Scientist: This site on bacterial holo-[acyl-carrier-protein] synthase mixes greasy side chains with hydroxyls, charges and exposed backbone. How does a minibinder cover the greasy parts without stranding the polar ones?

The target is: MLALGVDLVEVDRISALIERRGAPRLRRLFTEAELAYALSSPRLTAQRLAARFAAKEAFRKALRRPVPFHEIEVVVDRERPCLAWQGRFYPVSLTHTARYAAAVVVIEPTPPPPPPSAPSASPGA

The starting binder is: MTKEEKELWGKLTPEKRKIAKKLNKMAKKEIAKLHKKGTPEYKKLAHKMFILINKHLLGLKVPNQ

Co-folded model of the target and the binder:
Amino acid sequence: MLALGVDLVEVDRISALIERRGAPRLRRLFTEAELAYALSSPRLTAQRLAARFAAKEAFRKALRRPVPFHEIEVVVDRERPCLAWQGRFYPVSLTHTARYAAAVVVIEPTPPPPPPSAPSASPGA
Amino acid sequence: MTKEEKELWGKLTPEKRKIAKKLNKMAKKEIAKLHKKGTPEYKKLAHKMFILINKHLLGLKVPNQ
Repeated sequence: MLALGVDLVEVDRISALIERRGAPRLRRLFTEAELAYALSSPRLTAQRLAARFAAKEAFRKALRRPVPFHEIEVVVDRERPCLAWQGRFYPVSLTHTARYAAAVVVIEPTPPPPPPSAPSASPGA
Repeated sequence: MTKEEKELWGKLTPEKRKIAKKLNKMAKKEIAKLHKKGTPEYKKLAHKMFILINKHLLGLKVPNQ
């Protein structure tokens, strides 16, 4: 049984957060690495942050847990975006336009109650 | 459905289509908070979300944001 989450965010909501109070509220929502990445392109800052916000909301909905936003980090690399949380990485799909950001999260269910054997490479996925 | 939507939908297994249906319902609820059903804005966002959901389930790469 998969845990599912989706979110859609207006970019203007993020622009308003940036305008009102700046860095302290942004640090409650975004990591330093996310802020540095978003700020590196002033034209795209709000879109990039909105996408990260949508990804984190989708993740929280999938887990059904109020995980603090700053504990989650959206990591983008050459393969695909992921959400990093508590030492684990979860694939995320995210996109943005000038007006909207959206994200989709699909998470494998928690392991069964019996303790598993030590992890191995034998699972084929 | 558009040609792109049909192509992606056709690549999903029956199990993934069940998941996609659930995700699309969730997406439509989020879109409805912004736009009334039936408006051009609603339809445009529903299409974008449909594509995003199907690509995610197929494991296709999404452009870096």

Colleague: Initially, by laying its second and third helices across the target's strands. All structures and binding outcomes here are computed, not measured.

Scientist: What happens when the binder carries K22F, I53W and K61W?

Colleague: Predicted binding stays about level, so the starting design remains the running best. Phe22 touches target Leu4 as lysine did, Trp53 rests more fully against target Val104, and the previously unengaged loop position 61 reaches target Glu79, Arg80 and Pro81. The extra contact brings no evident benefit.

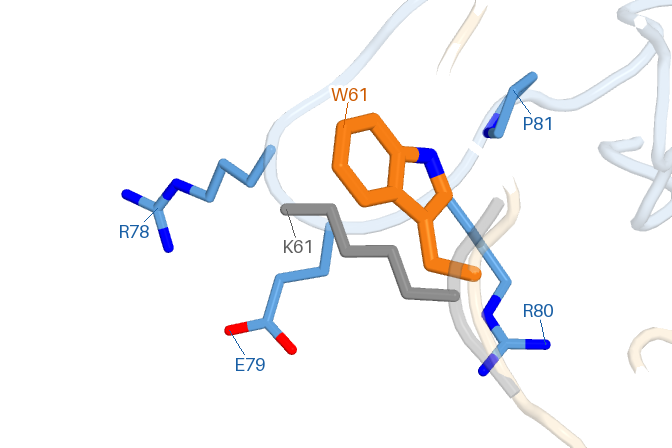
K61W, with the old side chain gray, the new one orange, and target Arg78, Glu79, Arg80 and Pro81 blue. Throughout, dashed lines are the polar contacts of just the one model drawn; only those that persist from model to model count as bonds in the text.

Scientist: After P63E, does the binder hold on more or less avidly?

Colleague: Far more avidly, by prediction, and this becomes the running best. Pro63, in the tail loop, had no stable partner. Glu63 makes a backbone hydrogen bond to target Thr95, while binder Asn64 pairs backbones with target His96. Removing proline's ring plausibly frees the tail to settle against the target.

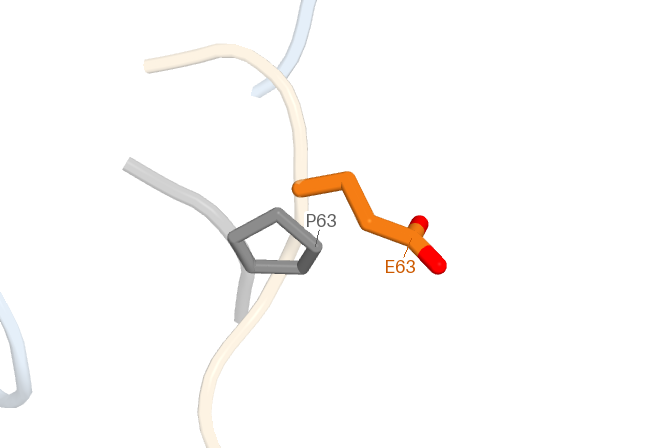
P63E, with no target residue near enough to draw.

Scientist: Is L23K tolerated without loss of affinity?

Colleague: No, predicted affinity falls, and the edit is dropped. Leu23 in helix 2 sits against target Leu4, Val6 and Val104. Lysine keeps those contacts, adds target Val106 and hydrogen-bonds to the target's Val105 backbone, but burying a charge among greasy residues probably costs more than that repays.

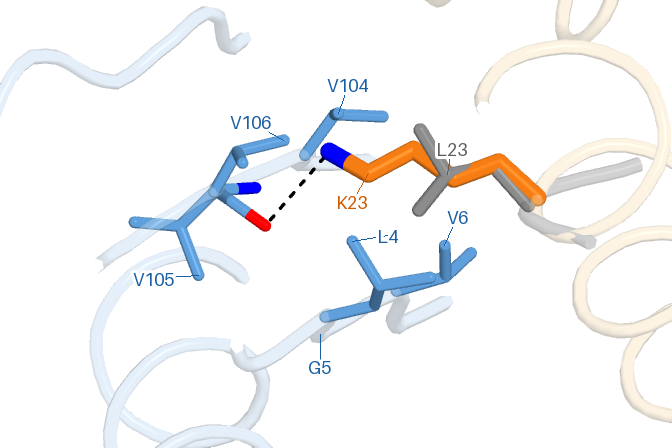
L23K beside target Leu4, Val6, Val104, Val105 and Val106.

Scientist: Does the mutant with L34V, F50N and E63K retain less affinity than the running best?

Colleague: No, it is predicted to retain about the same, and is not kept. Valine at 34, in helix 2, keeps target Glu10 and Tyr100 but loses Leu8. Position 50 has no lasting contact either way. The tail loses its backbone bonds to target Thr95 and His96, so neither those bonds nor Glu63's charge looks indispensable.

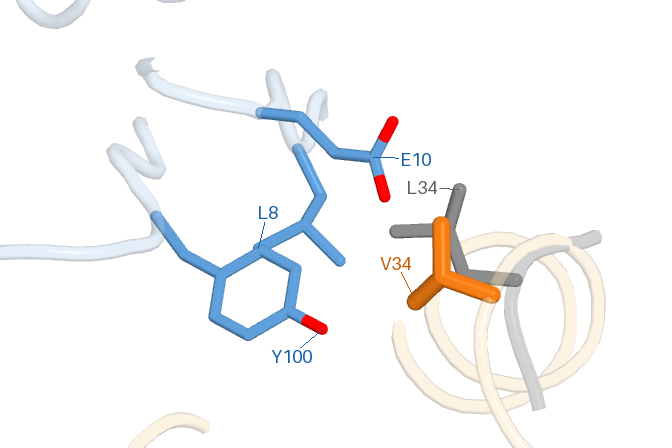
L34V beside target Leu8, Glu10 and Tyr100.

Scientist: Should E30L bind worse than the running best?

Colleague: Yes, far worse in the prediction, so Glu30 stays. This helix 2 residue forms a salt bridge with the target's Lys61, despite lying near the target's like-charged Asp7. The mutant cannot be placed reliably, so blaming the lost bridge is an inference.

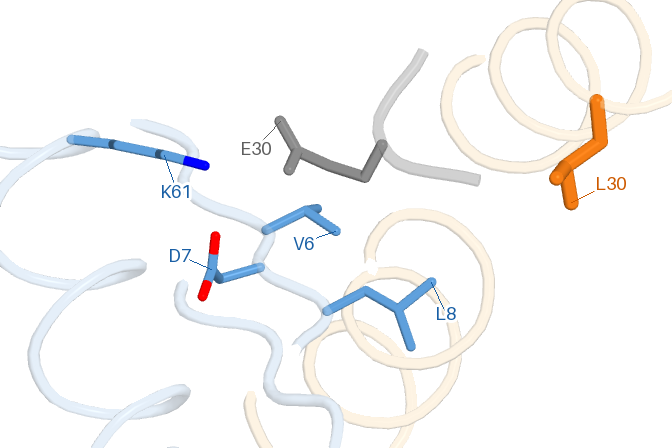
E30L laid onto the earlier design's pose, beside target Val6, Asp7, Leu8 and Lys61.

Scientist: Which direction does binding move with L52R?

Colleague: Sharply downward, as modelled, and leucine is retained. From helix 3, Leu52 covers target Ser93, Thr95, Ala102, Ala103 and Val104. Arginine keeps only Thr95, and the binder's hydrogen bonds to target Ser93 and His96 disappear. A long, charged side chain seems ill suited to this patch of small, uncharged residues.

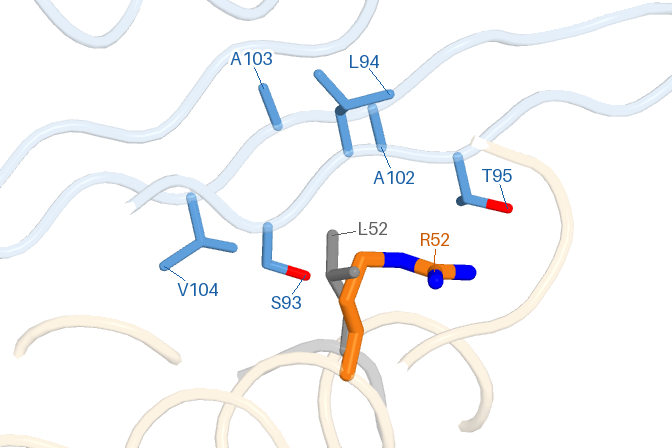
L52R beside target Ser93, Thr95, Ala102, Ala103 and Val104.

Scientist: What happens with H35M, L52Y and K61Y together?

Colleague: Predicted binding deteriorates greatly, and all three are discarded. Beforehand, His35 hydrogen-bonds to target Tyr100, binder Lys61 bonds to the backbone of target Arg78, and Leu52 fills its patch. Tyrosine might crowd that patch, but without a trustworthy pose no single edit can be blamed.

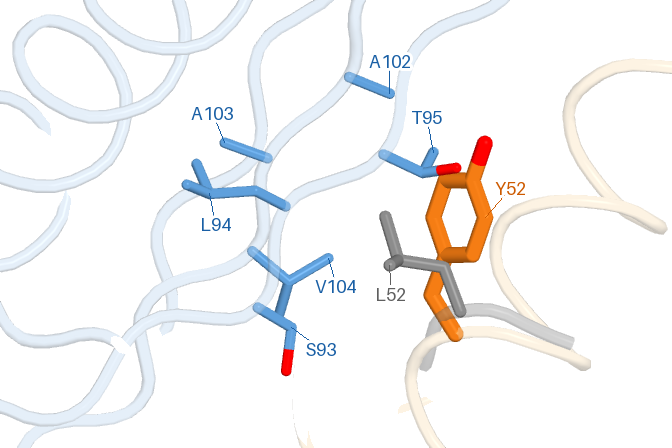
L52Y beside target Ser93, Thr95, Ala102, Ala103 and Val104.

Scientist: After N64M, is binding more or less avid?

Colleague: More avid, by prediction, giving a new running best. The tail trades its backbone pairing with target His96 for methionine against target Leu94, which binder Leu52 now touches too. Backbone bonds to target Thr95 and Arg52 also go, so hydrophobic burial may outweigh them here.

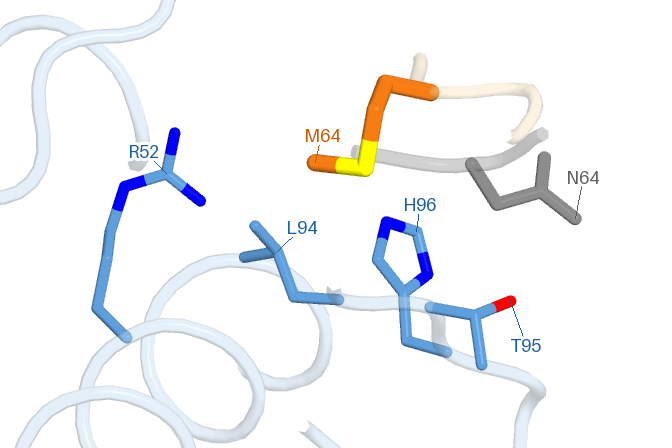
N64M beside target Arg52, Leu94, Thr95 and His96.

Scientist: Are L23F, L45V and K48L tolerated together?

Colleague: Yes, with computed affinity about unchanged, though they are not adopted. Phe23 adds target Val106 to leucine's contacts. In helix 3, Val45 still meets target Leu8 and Tyr100, and Leu48 reaches target Thr95 as well as Thr97. Binder Ile53 loses target Val104, perhaps offsetting the additions.

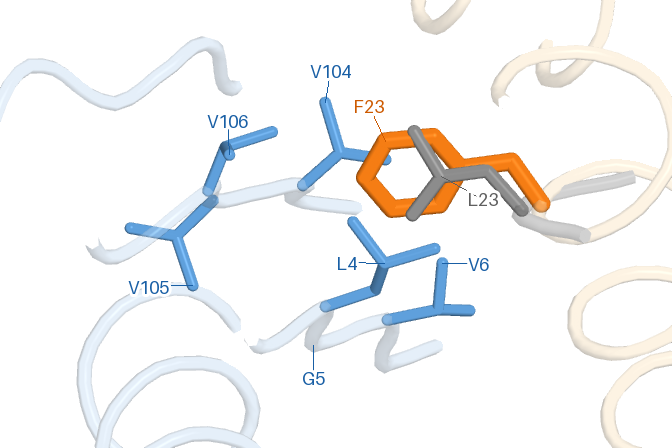
L23F beside target Leu4, Val6, Val104 and Val106.

Scientist: Does L34Y retain less affinity than the running best?

Colleague: No, about the same is expected, and leucine stays. Tyrosine preserves the contacts with target Leu8, Glu10 and Tyr100 and adds a hydrogen bond to the Leu8 backbone. That bond may merely replace one with water.

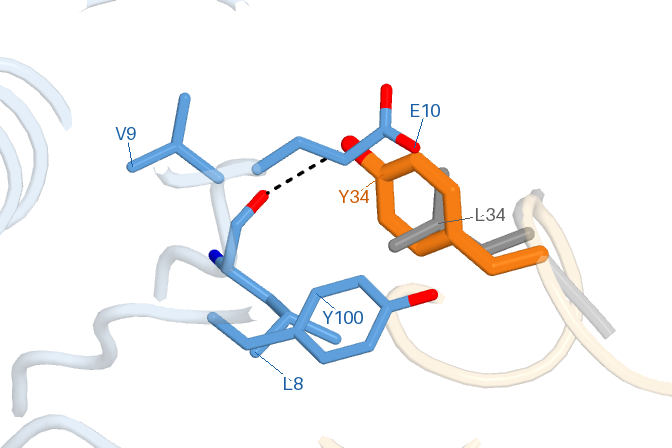
L34Y beside target Leu8, Val9, Glu10 and Tyr100.

Scientist: Should M49F bind worse?

Colleague: No, it is predicted to bind about equally, leaving the running best unchanged. Met49 in helix 3 touches target Ala102, and the ring also reaches target Leu8 and Val104. Meanwhile binder Leu23 loses target Val6, so packing may simply be redistributed.

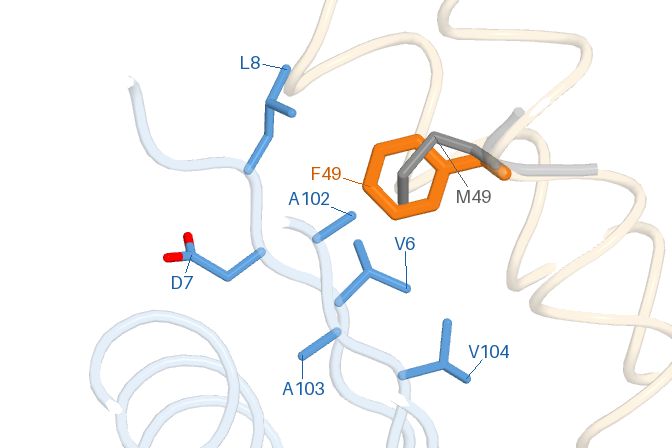
M49F beside target Val6, Leu8, Ala102 and Val104.

Scientist: Which way does binding move with Q65D?

Colleague: It stays roughly flat in the prediction, and glutamine remains. The binder's last residue loses a backbone hydrogen bond to target Tyr37 but still touches target Leu44. A bond at a mobile chain end may be worth little.

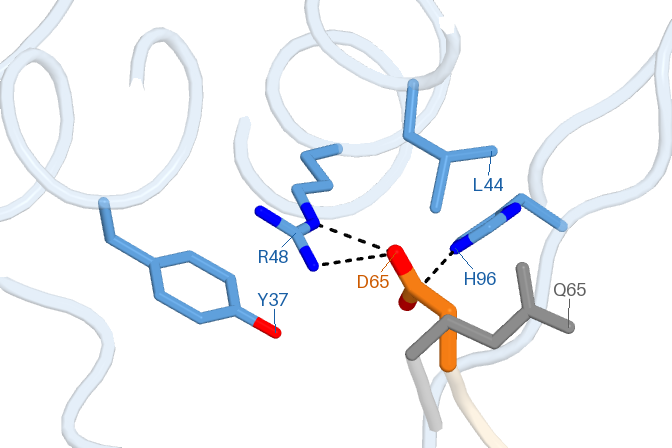
Q65D beside target Tyr37, Leu44, Arg48 and His96.

Scientist: What happens when the binder carries H56V?

Colleague: Modelled binding deteriorates sharply, and the edit is rejected. His56 in helix 3 hydrogen-bonds to target Arg80 and Ser93 while lying against target Pro91, Val92, Val104 and Val106. Valine only grazes Ser93, and binder Leu52 loses some packing too. It probably lacks both the reach and the polarity needed.

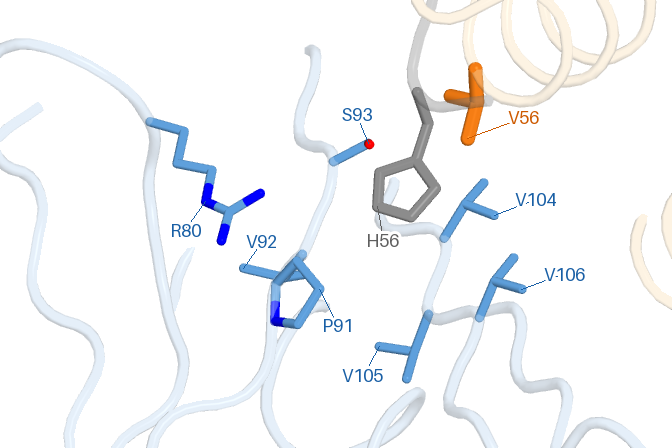
H56V beside target Arg80, Pro91, Ser93, Val104 and Val106.

Scientist: After L34F, is binding more or less avid?

Colleague: Apparently neither, by prediction, so the edit is left behind. Phenylalanine meets target Leu8, Glu10 and Tyr100 just as leucine does, suggesting that leucine already supplies enough hydrophobic surface.

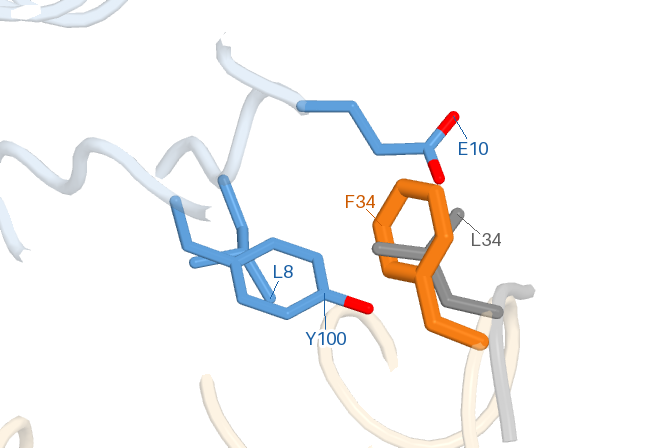
L34F beside target Leu8, Glu10 and Tyr100.

Scientist: Is H56Q tolerated without loss of affinity?

Colleague: No, predicted affinity drops, though less than with valine, and histidine stays. Glutamine still hydrogen-bonds to target Ser93 and touches Val104 and Val106, but gives up target Arg80, Pro91 and Val92. Its amide seems to do only part of the ring's job.

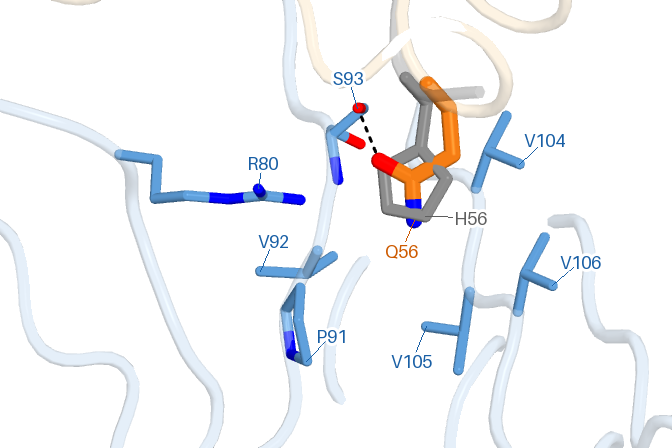
H56Q beside target Arg80, Pro91, Val92, Ser93, Val104 and Val106.

Scientist: Does K61P retain less affinity than the running best?

Colleague: Yes, less is predicted, and it is set aside. Binder Lys61 only brushes target Glu79, proline has no stable partner, and Glu63 even regains its bond to target Thr95. The contacts don't explain the loss; proline may restrict the loop's shape.

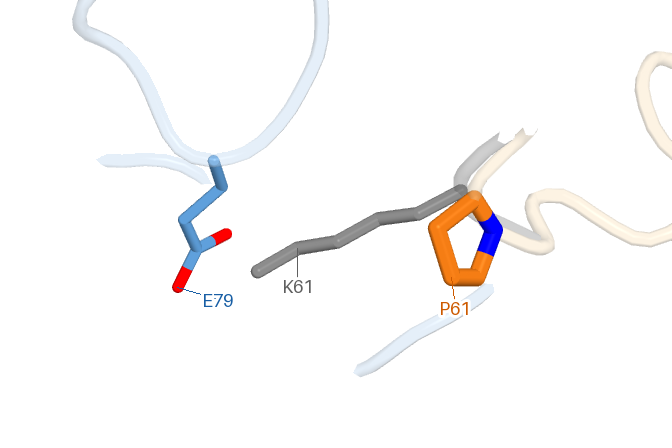
K61P beside target Glu79.

Scientist: Should the mutant with K48I, M49F and M64N bind worse?

Colleague: No, it is predicted to bind better and becomes the running best. Ile48 only skims target Thr95 and Thr97, whereas lysine rested on Thr97. Phe49 adds target Leu8 to Ala102. Restored Asn64 leaves target Leu94 to pair with target His96, and Glu63's bond to target Thr95 returns. M49F alone was neutral and methionine earlier beat asparagine at 64, so the edits may cooperate, but none can take the credit alone.

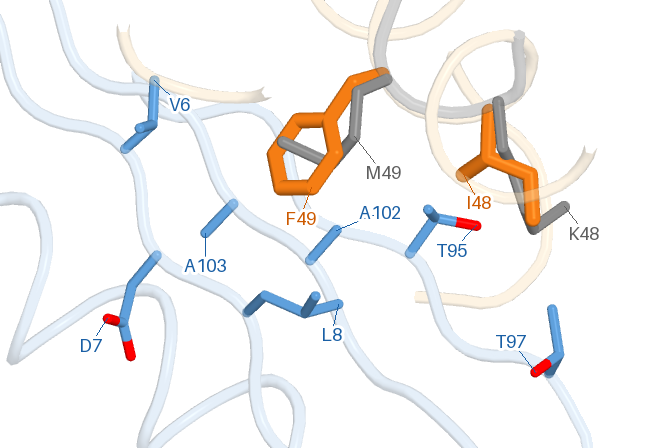
M49F and K48I beside target Leu8, Thr95, Thr97 and Ala102.

Scientist: Which design is best overall?

Colleague: That last mutant, which differs from the start by K48I, M49F and P63E. It has a confidently modelled interface and is predicted to bind far better than the starting binder.

Its sequence is: MTKEEKELWGKLTPEKRKIAKKLNKMAKKEIAKLHKKGTPEYKKLAHIFFILINKHLLGLKVENQ

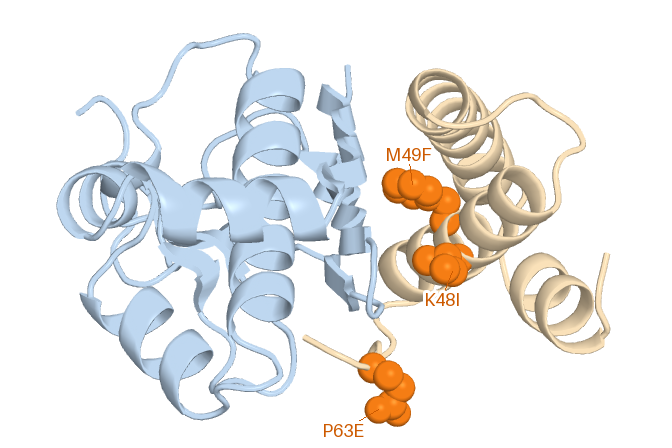
The final complex, with the target pale blue, the binder pale orange and side chains that differ from the start as orange spheres.

Scientist: What does this target want from a binder?

Colleague: The predictions favor a hydrophobic face with a few well-placed polar groups. Binder Leu52 covers the patch around target Ala102, His56 combines ring packing with hydrogen bonds to target Ser93 and Arg80, and Glu30 offers a negative charge to target Lys61. Binder positions 23, 34 and 49 suit greasy side chains and accept aromatic ones, although bulk alone brings no evident gain. The tail does best able to lie along target Leu94, Thr95 and His96.

They disfavor positive charge at binder positions 23 and 52, leucine in place of Glu30, valine or glutamine in place of His56, and proline at 61 or 63.